Q: The target is a SitI3 family protein from Kitasatospora, with this sequence: MTVAHQIHLATTETAEQVAARVGAAFERARLAEQPPALDELLSRGGARTARGTTVSVSAPEPTPFDVIDHEFGVPAKVRIWIEPDGDRPMAEQDDDIAALLAGLLEDTPADLVAVHNYETVWLIRRGGELVLHEDPALWPDHRLALIKGPYRRESHQL

The starting design is a 64-residue minibinder: PTLLEEVLGYMSGEVIEEVVEKLREVVDLPDKYEAVHELSYVFARNGMMLSRSFVAENIREFAQ

This is the structural model for those sequences.
């Protein structure tokens, strides 16, 4: 079964500008041996972390069918698509993704939804209010330590 | 038009072929959860963030 995660940003920035922020987060969290190229992040194949997670950034065409927009009010002006390597430990790759999320939360004020495996809202920020899912499997203490600002714990599913 | 017809109207020929190919792989899987998940993923990859319940309700109609 395929595992993929999405980050939706209701931002005024372009996909290129968001990809630059993703690249900066890669560097700060040391997710790869070398900073990813911007065109690699913007490609469908994406940039790869040292642990094998691929990450790509796009500005999807709007549709009336966006369940994230309808349920949570965060339209995907820019989307970050994340595919872990199924042959490598998922917990370590989720640690990397949590570090990426923490960096994005610091760098952009935009409303943001991160969806774990198209099932679970990992985190959501709306109007500056950050909510993390209650499940300690998603937010063990070492991932919570990455989050700088105040947050609530509340669980949402798709 | 039906919601299904509206979804199909947003798909290019290439996306339609990708959806149909995935559907043929998954429609007869014994695990219906897995079938719905894999098809939802193909839609989402192509920019259509459909609810899982919509996909589940329509999976057999897509097979036609």
């Amino acid at each position: 079964m395929t595992v993929a995660h999405q980050i939706h940003l209701a931002t005024t920035e372009t996909a290129e500008q968001v990809a630059a922020r993703v690249g900066a987060a890669f560097e700060r969290a040391r997710l790869a041996e070398q900073p990813p190229a911007l065109d690699e992040l913007l490609s469908r194949g994406g940039a790869r972390t040292a642990r094998g997670t691929t990450v790509s950034v796009s500005a999807p065409e709007p549709t009336p069918f966006d369940v994230i927009d309808h349920e949570f009010g965060v339209p995907a002006k820019v989307r970050i698509w994340i595919e872990p390597d199924g042959d490598r430990p998922m917990a370590e790759q989720d640690d990397d993704i949590a570090a990426l999320l923490a960096g994005l939360l610091e760098d952009t004020p935009a409303d943001l939804v991160a969806v774990h495996n198209y099932e679970t809202v990992w985190l959501i920020r709306r109007g500056g209010e950050l909510v993390l899912h209650e499940d300690p499997a998603l937010w063990p203490d070492h991932r919570l330590a990455l989050i700088k600002g105040p947050y609530r714990r509340e669980s949402h599913q798709l | 038009p039906t919601l299904l017809e509206e979804v199909l109207g947003y798909m290019s020929g290439e996306v339609i072929e990708e959806v149909v190919e995935k559907l043929r792989e998954v429609v007869d899987l014994p695990d219906k959860y897995e079938a719905v998940h894999e098809l939802s993923y193909v839609f989402a990859r192509n920019g259509m963030m459909l609810s899982r319940s919509f996909v589940a309700e329509n999976i057999r109609e897509f097979a036609q």

What site does it occupy?

A: It covers strands bearing the target's H8, R79, W81, E83 and E119, along with loops bearing M1, T2, R44, F65 and Y118. The binder's third helix and the loop after it supply most of the contact. All structures and binding effects here come from computation rather than measurement.

Q: What does Y to R at position 33 do?

A: Binder Y33, in helix 3, rests against target M1 and hydrogen-bonds to target E119. The mutation is predicted to be tolerated, with no gain, so the starting design remains the parent, meaning the best design so far. Arginine finds no lasting contact despite the nearby glutamate, which suggests that the tyrosine's contacts are dispensable.

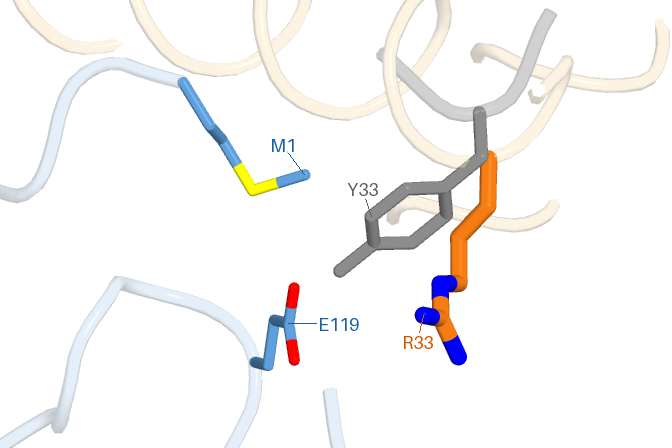
Y to R at position 33, with the old side chain gray, the new one orange, and target M1 and E119 blue. Only one of the repeated predictions is pictured each time, with dashes for its possible hydrogen bonds; the text counts only contacts that most of the models share.

Q: What about M to Y at position 48?

A: This methionine, in the loop after helix 3, only grazes target Y118. The variant is predicted to bind more tightly and becomes the parent. The tyrosine lies against target T63, which binder Y10 stops touching. The broad ring probably gives the loop a better resting surface, though contacts also shift elsewhere.

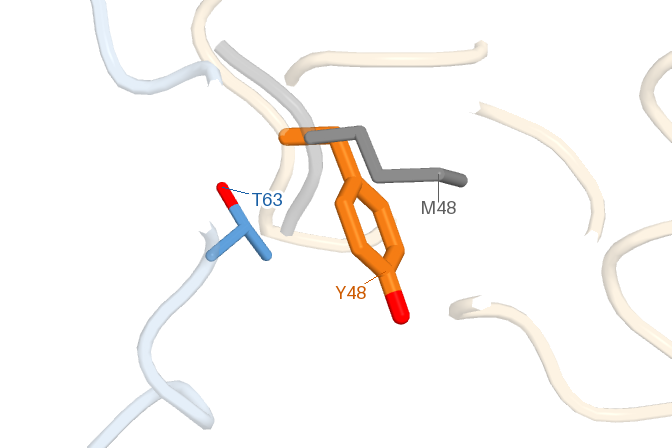
M to Y at position 48, beside target T63.

Q: And E to Y at position 38?

A: Binder E38, in helix 3, hydrogen-bonds to the backbone of target T2. The predicted loss is large. Tyrosine makes no stable contact, and some packing elsewhere disappears. A carboxylate readily accepts a bond from a backbone NH, and the bulky ring probably cannot reproduce that geometry.

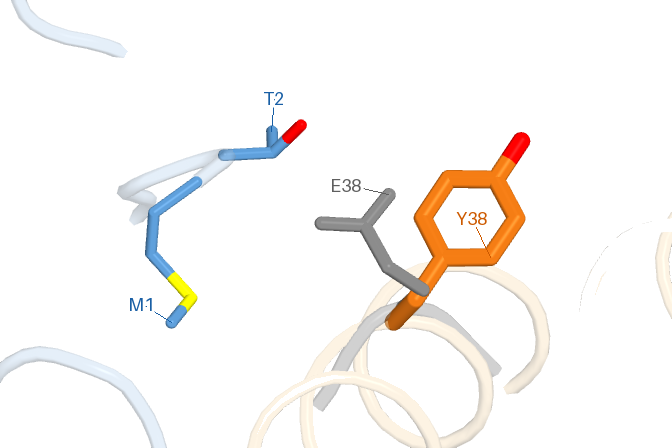
E to Y at position 38, with target M1 and T2.

Q: How does Y to F at position 41 fare?

A: Binder Y41, in helix 3, sits among target T2, A4, W81, E83 and Y118, hydrogen-bonding to E83. Removing its hydroxyl is predicted to be tolerated, and the parent stays. Phenylalanine loses target E83 but keeps the other neighbors and adds N117, so packing may compensate for the missing bond.

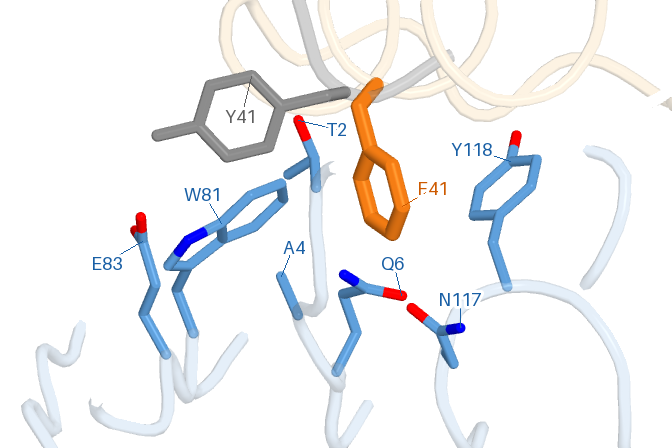
Y to F at position 41, among target T2, A4, W81, E83, N117 and Y118.

Q: What happens with R to I at position 52?

A: Binder R52, in helix 4, lies against target E119 and forms a salt bridge with it. The mutation is predicted to be damaging. Isoleucine still touches that glutamate but cannot pair with its charge, a plausible source of the loss.

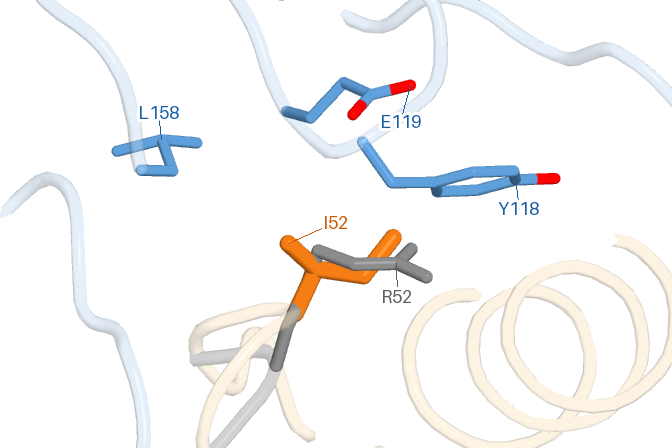
R to I at position 52, near target Y118, E119 and L158.

Q: And G to S at position 47?

A: This loop glycine only brushes target P60 and R79. The variant is predicted to bind far more weakly. Serine brushes the same residues and target T63, which explains little, although binder M49 also loses its contact with target H8. The loop may need a backbone shape that glycine adopts more easily.

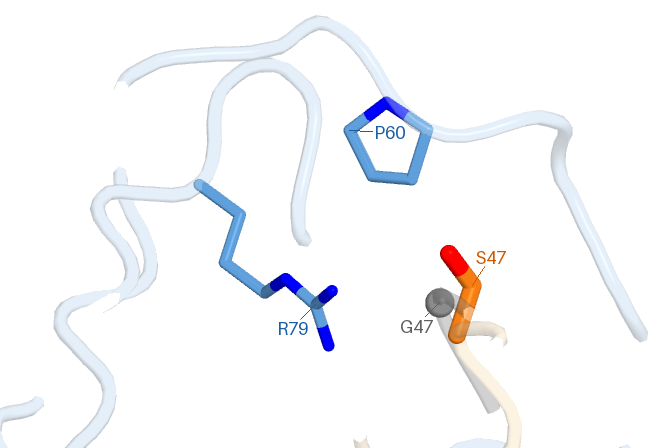
G to S at position 47, with target P60 and R79.

Q: What does N to V at position 58 do?

A: Binder N58, in helix 4, has no persistent contact with the target. The mutation is predicted to be advantageous and joins Y48 in the parent. Valine has no such contact either, so the interface offers no explanation. An effect on the binder's own packing is possible.

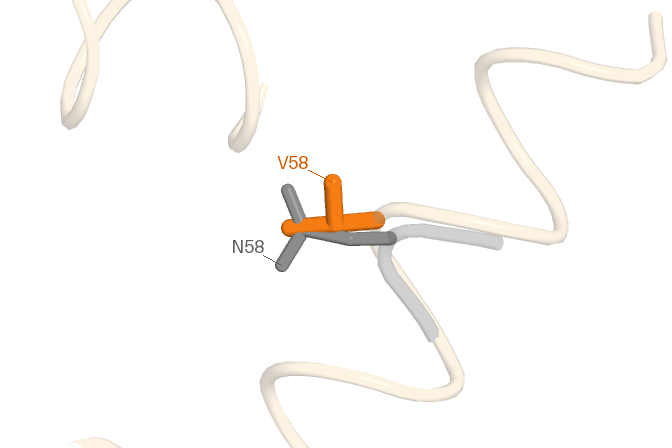
N to V at position 58, with no target residue close enough to draw.

Q: What about Y to F at position 41 in this parent?

A: The tyrosine has the same neighbors as before, including its hydrogen bond to target E83. This time there is a predicted loss. Phenylalanine touches target E83 without bonding, loses Y118 and does not pick up N117, while binder R45 stops packing against target R44. Compensation for the hydroxyl apparently depends on the surrounding sequence.

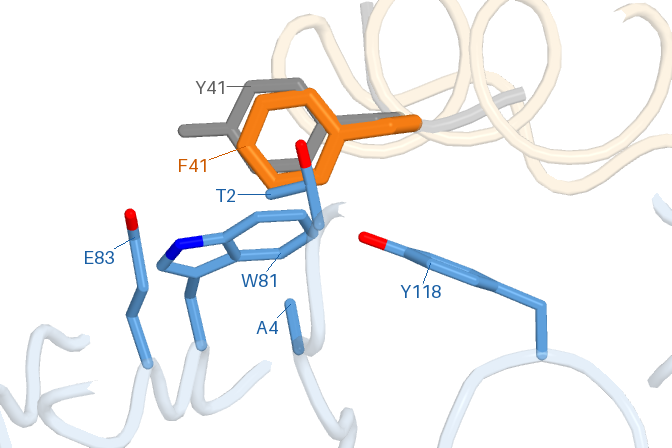
Y to F at position 41, among target T2, A4, W81, E83 and Y118.

Q: How about E to Q at position 57?

A: This helix 4 glutamate makes no lasting target contact. The result is a predicted gain, and Q57 is carried forward. Glutamine also stays off the target, leaving the gain unexplained by contacts. It removes a negative charge at similar size, which might improve the electrostatic balance.

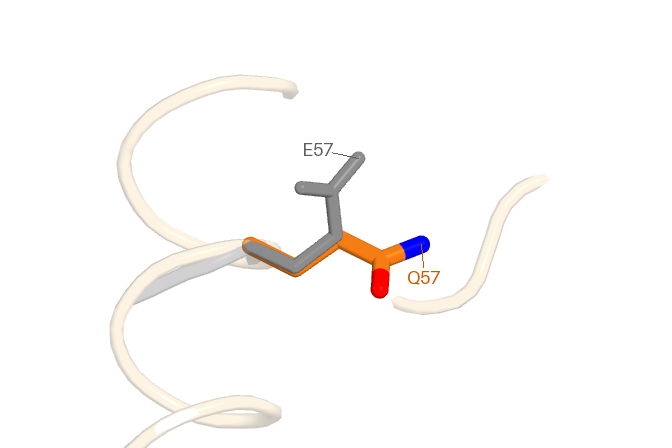
E to Q at position 57, with no target residue in drawing range.

Q: And R to I at position 45?

A: Binder R45, in helix 3, leans on target W81 and R44, hydrogen-bonding to the latter's backbone despite their like charges. The mutation is predicted to be severely damaging. Isoleucine keeps only target W81. The lost bond and packing probably outweigh any relief from repulsion.

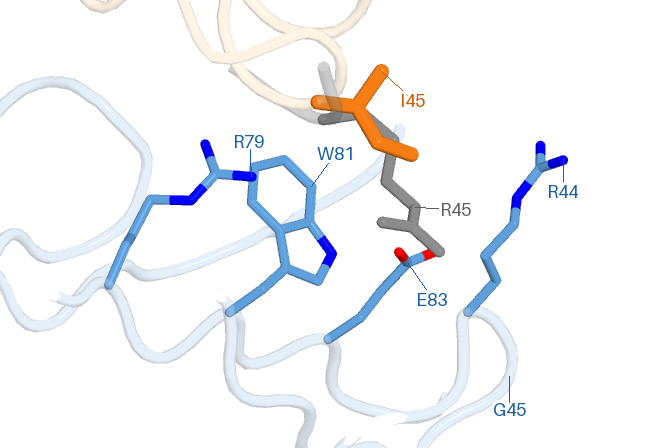
R to I at position 45, near target R44, R79 and W81.

Q: What comes of F to L at position 54?

A: Binder F54, in helix 4, rests on target F65. Predicted binding is about the same, so the parent is kept. Leucine hardly reaches that ring, and the salt bridge from binder R52 to target E119 also disappears. The aromatic pairing seems to contribute little.

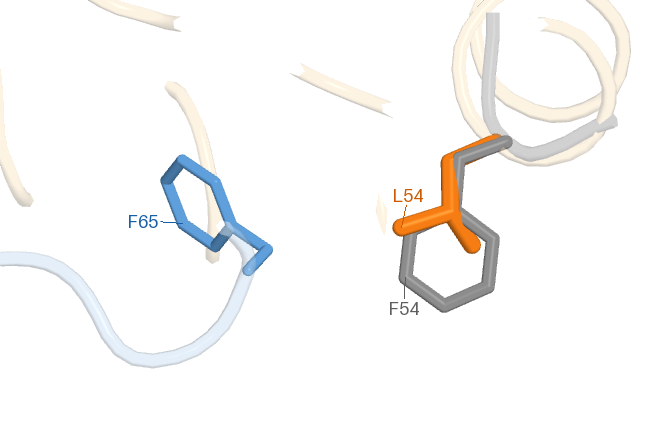
F to L at position 54, beside target F65.

Q: And P to M at position 1?

A: The binder's first residue has no stable contact with the target. Methionine is predicted to be tolerated but is not carried forward. It forms no stable contact either, as might be expected at a chain end outside the interface.

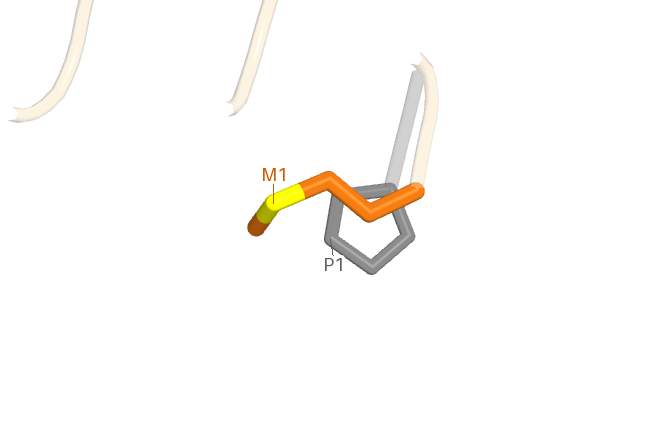
P to M at position 1, with no target residue near enough to show.

Q: What does R to F at position 52 do?

A: The parent's arginine still pairs with target E119. This variant is predicted to bind more weakly. Phenylalanine lies against target Y118 and E119, while binder H37 loses its bond to the target T2 backbone, as it does with isoleucine here. Since the position 54 variant sheds the salt bridge without a predicted cost, this wider disturbance may matter alongside the charge.

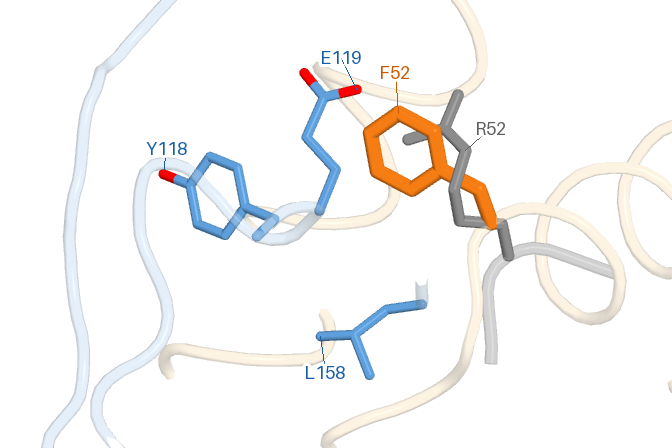
R to F at position 52, near target Y118, E119 and L158.

Q: How does Y to H at position 10 fare?

A: Binder Y10, in helix 1, covers target P64 and F65. Histidine brings a predicted loss. It touches both residues, though binder M49 slips away from target Q6. A smaller, more polar ring probably suits this hydrophobic patch less well.

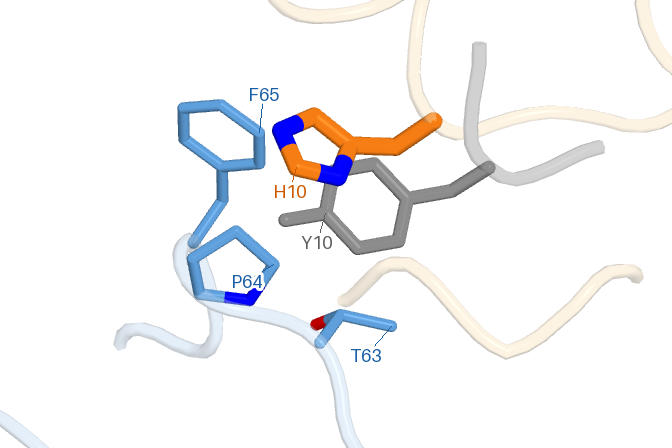
Y to H at position 10, with target T63, P64 and F65.

Q: What about M to L at position 49?

A: This loop methionine reaches target Q6 and H8, and its backbone hydrogen-bonds to that of target V67. The mutation is predicted to be damaging. Leucine keeps the bond and target H8, adds packing against V67, I68 and V115, and loses Q6. The flexible, unbranched methionine may simply fit better, even with fewer neighbors.

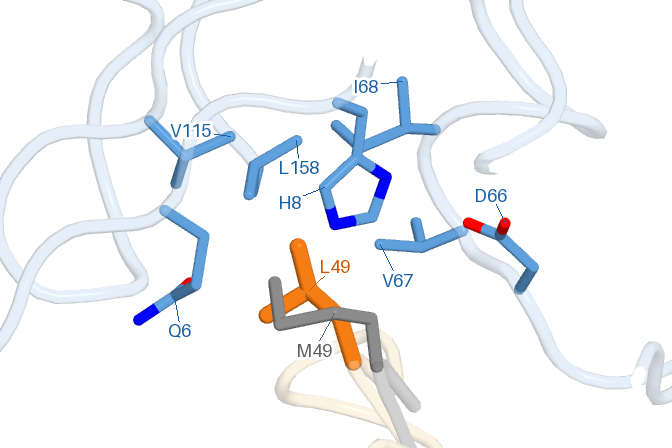
M to L at position 49, among target Q6, H8, V67, I68 and V115.

Q: And Y to Q at position 41?

A: The parent's tyrosine spans target T2, A4, W81 and Y118 and bonds to E83. Glutamine is predicted to be tolerated, leaving the parent unchanged. It touches target T2 and hydrogen-bonds to N117 and the A4 backbone. These polar contacts plausibly make up for the ring.

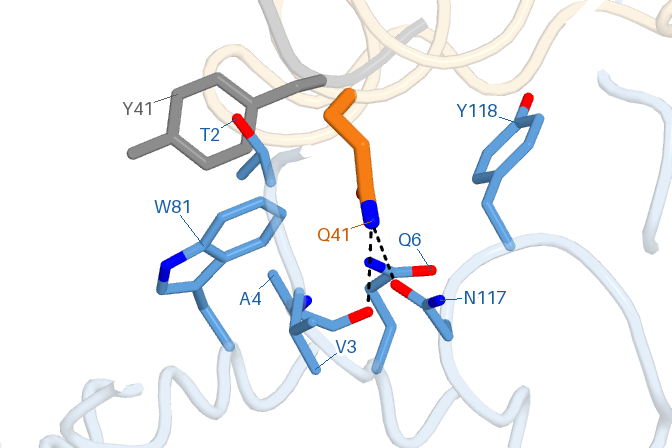
Y to Q at position 41, among target T2, A4, W81 and N117.

Q: What happens with R to Q at position 45?

A: The arginine touches target W81 and R44 and bonds to the R44 backbone. Weaker binding is predicted, though the loss is smaller than with isoleucine. Glutamine likewise retains only target W81. It suits a helix better than isoleucine does, but probably lacks the reach for that backbone bond.

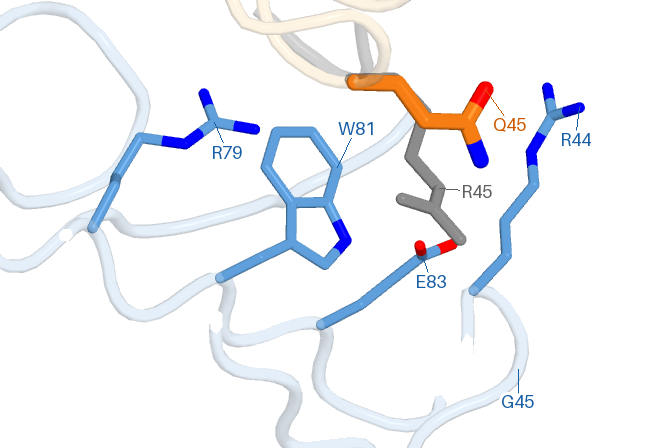
R to Q at position 45, near target R44, R79 and W81.

Q: And E to L at position 18?

A: Binder E18, in helix 2, forms a salt bridge with target R44. The outcome is a predicted loss. Leucine makes no lasting target contact. The glutamate's charge probably helps hold target R44 beside the similarly positive binder R45.

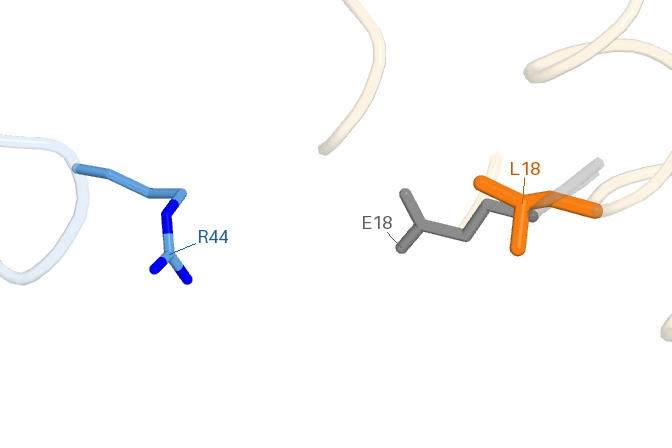
E to L at position 18, with target R44.

Q: Which design is best overall?

A: It combines M to Y at position 48, N to V at position 58 and E to Q at position 57. It is predicted to bind far more tightly than the start, and its interface is modelled with confidence.

Its sequence is: PTLLEEVLGYMSGEVIEEVVEKLREVVDLPDKYEAVHELSYVFARNGYMLSRSFVAQVIREFAQ

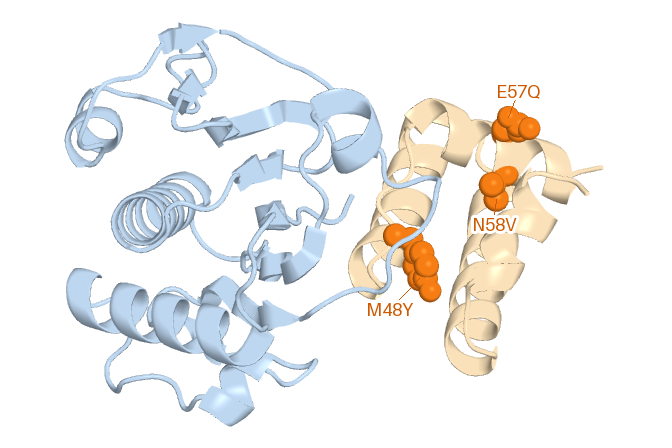
The final complex, with the target pale blue, the binder pale orange and the mutated side chains as orange spheres.

Q: What does this target want from a binder?

A: The predictions favor well-placed charged side chains: binder E38 at the target T2 backbone, binder R45 and E18 around target R44, and binder R52 beside target E119. In the binder's loop, they favor glycine at 47, tyrosine at 48 against target T63, and flexible methionine at 49 against target Q6 and H8. Binder Y10 suits the target's P64 and F65 patch. Away from the interface, binder Q57 and V58 are preferred for uncertain reasons.

There is latitude at binder positions 1, 33 and 54. Position 41 accepts tyrosine or glutamine, both capable of hydrogen bonding, while phenylalanine is inconsistent. The predictions discourage hydrophobic replacements at 18 and 52, histidine at 10, glutamine at 45 and leucine at 49. They weigh most heavily against tyrosine at 38, isoleucine at 45 and serine at 47.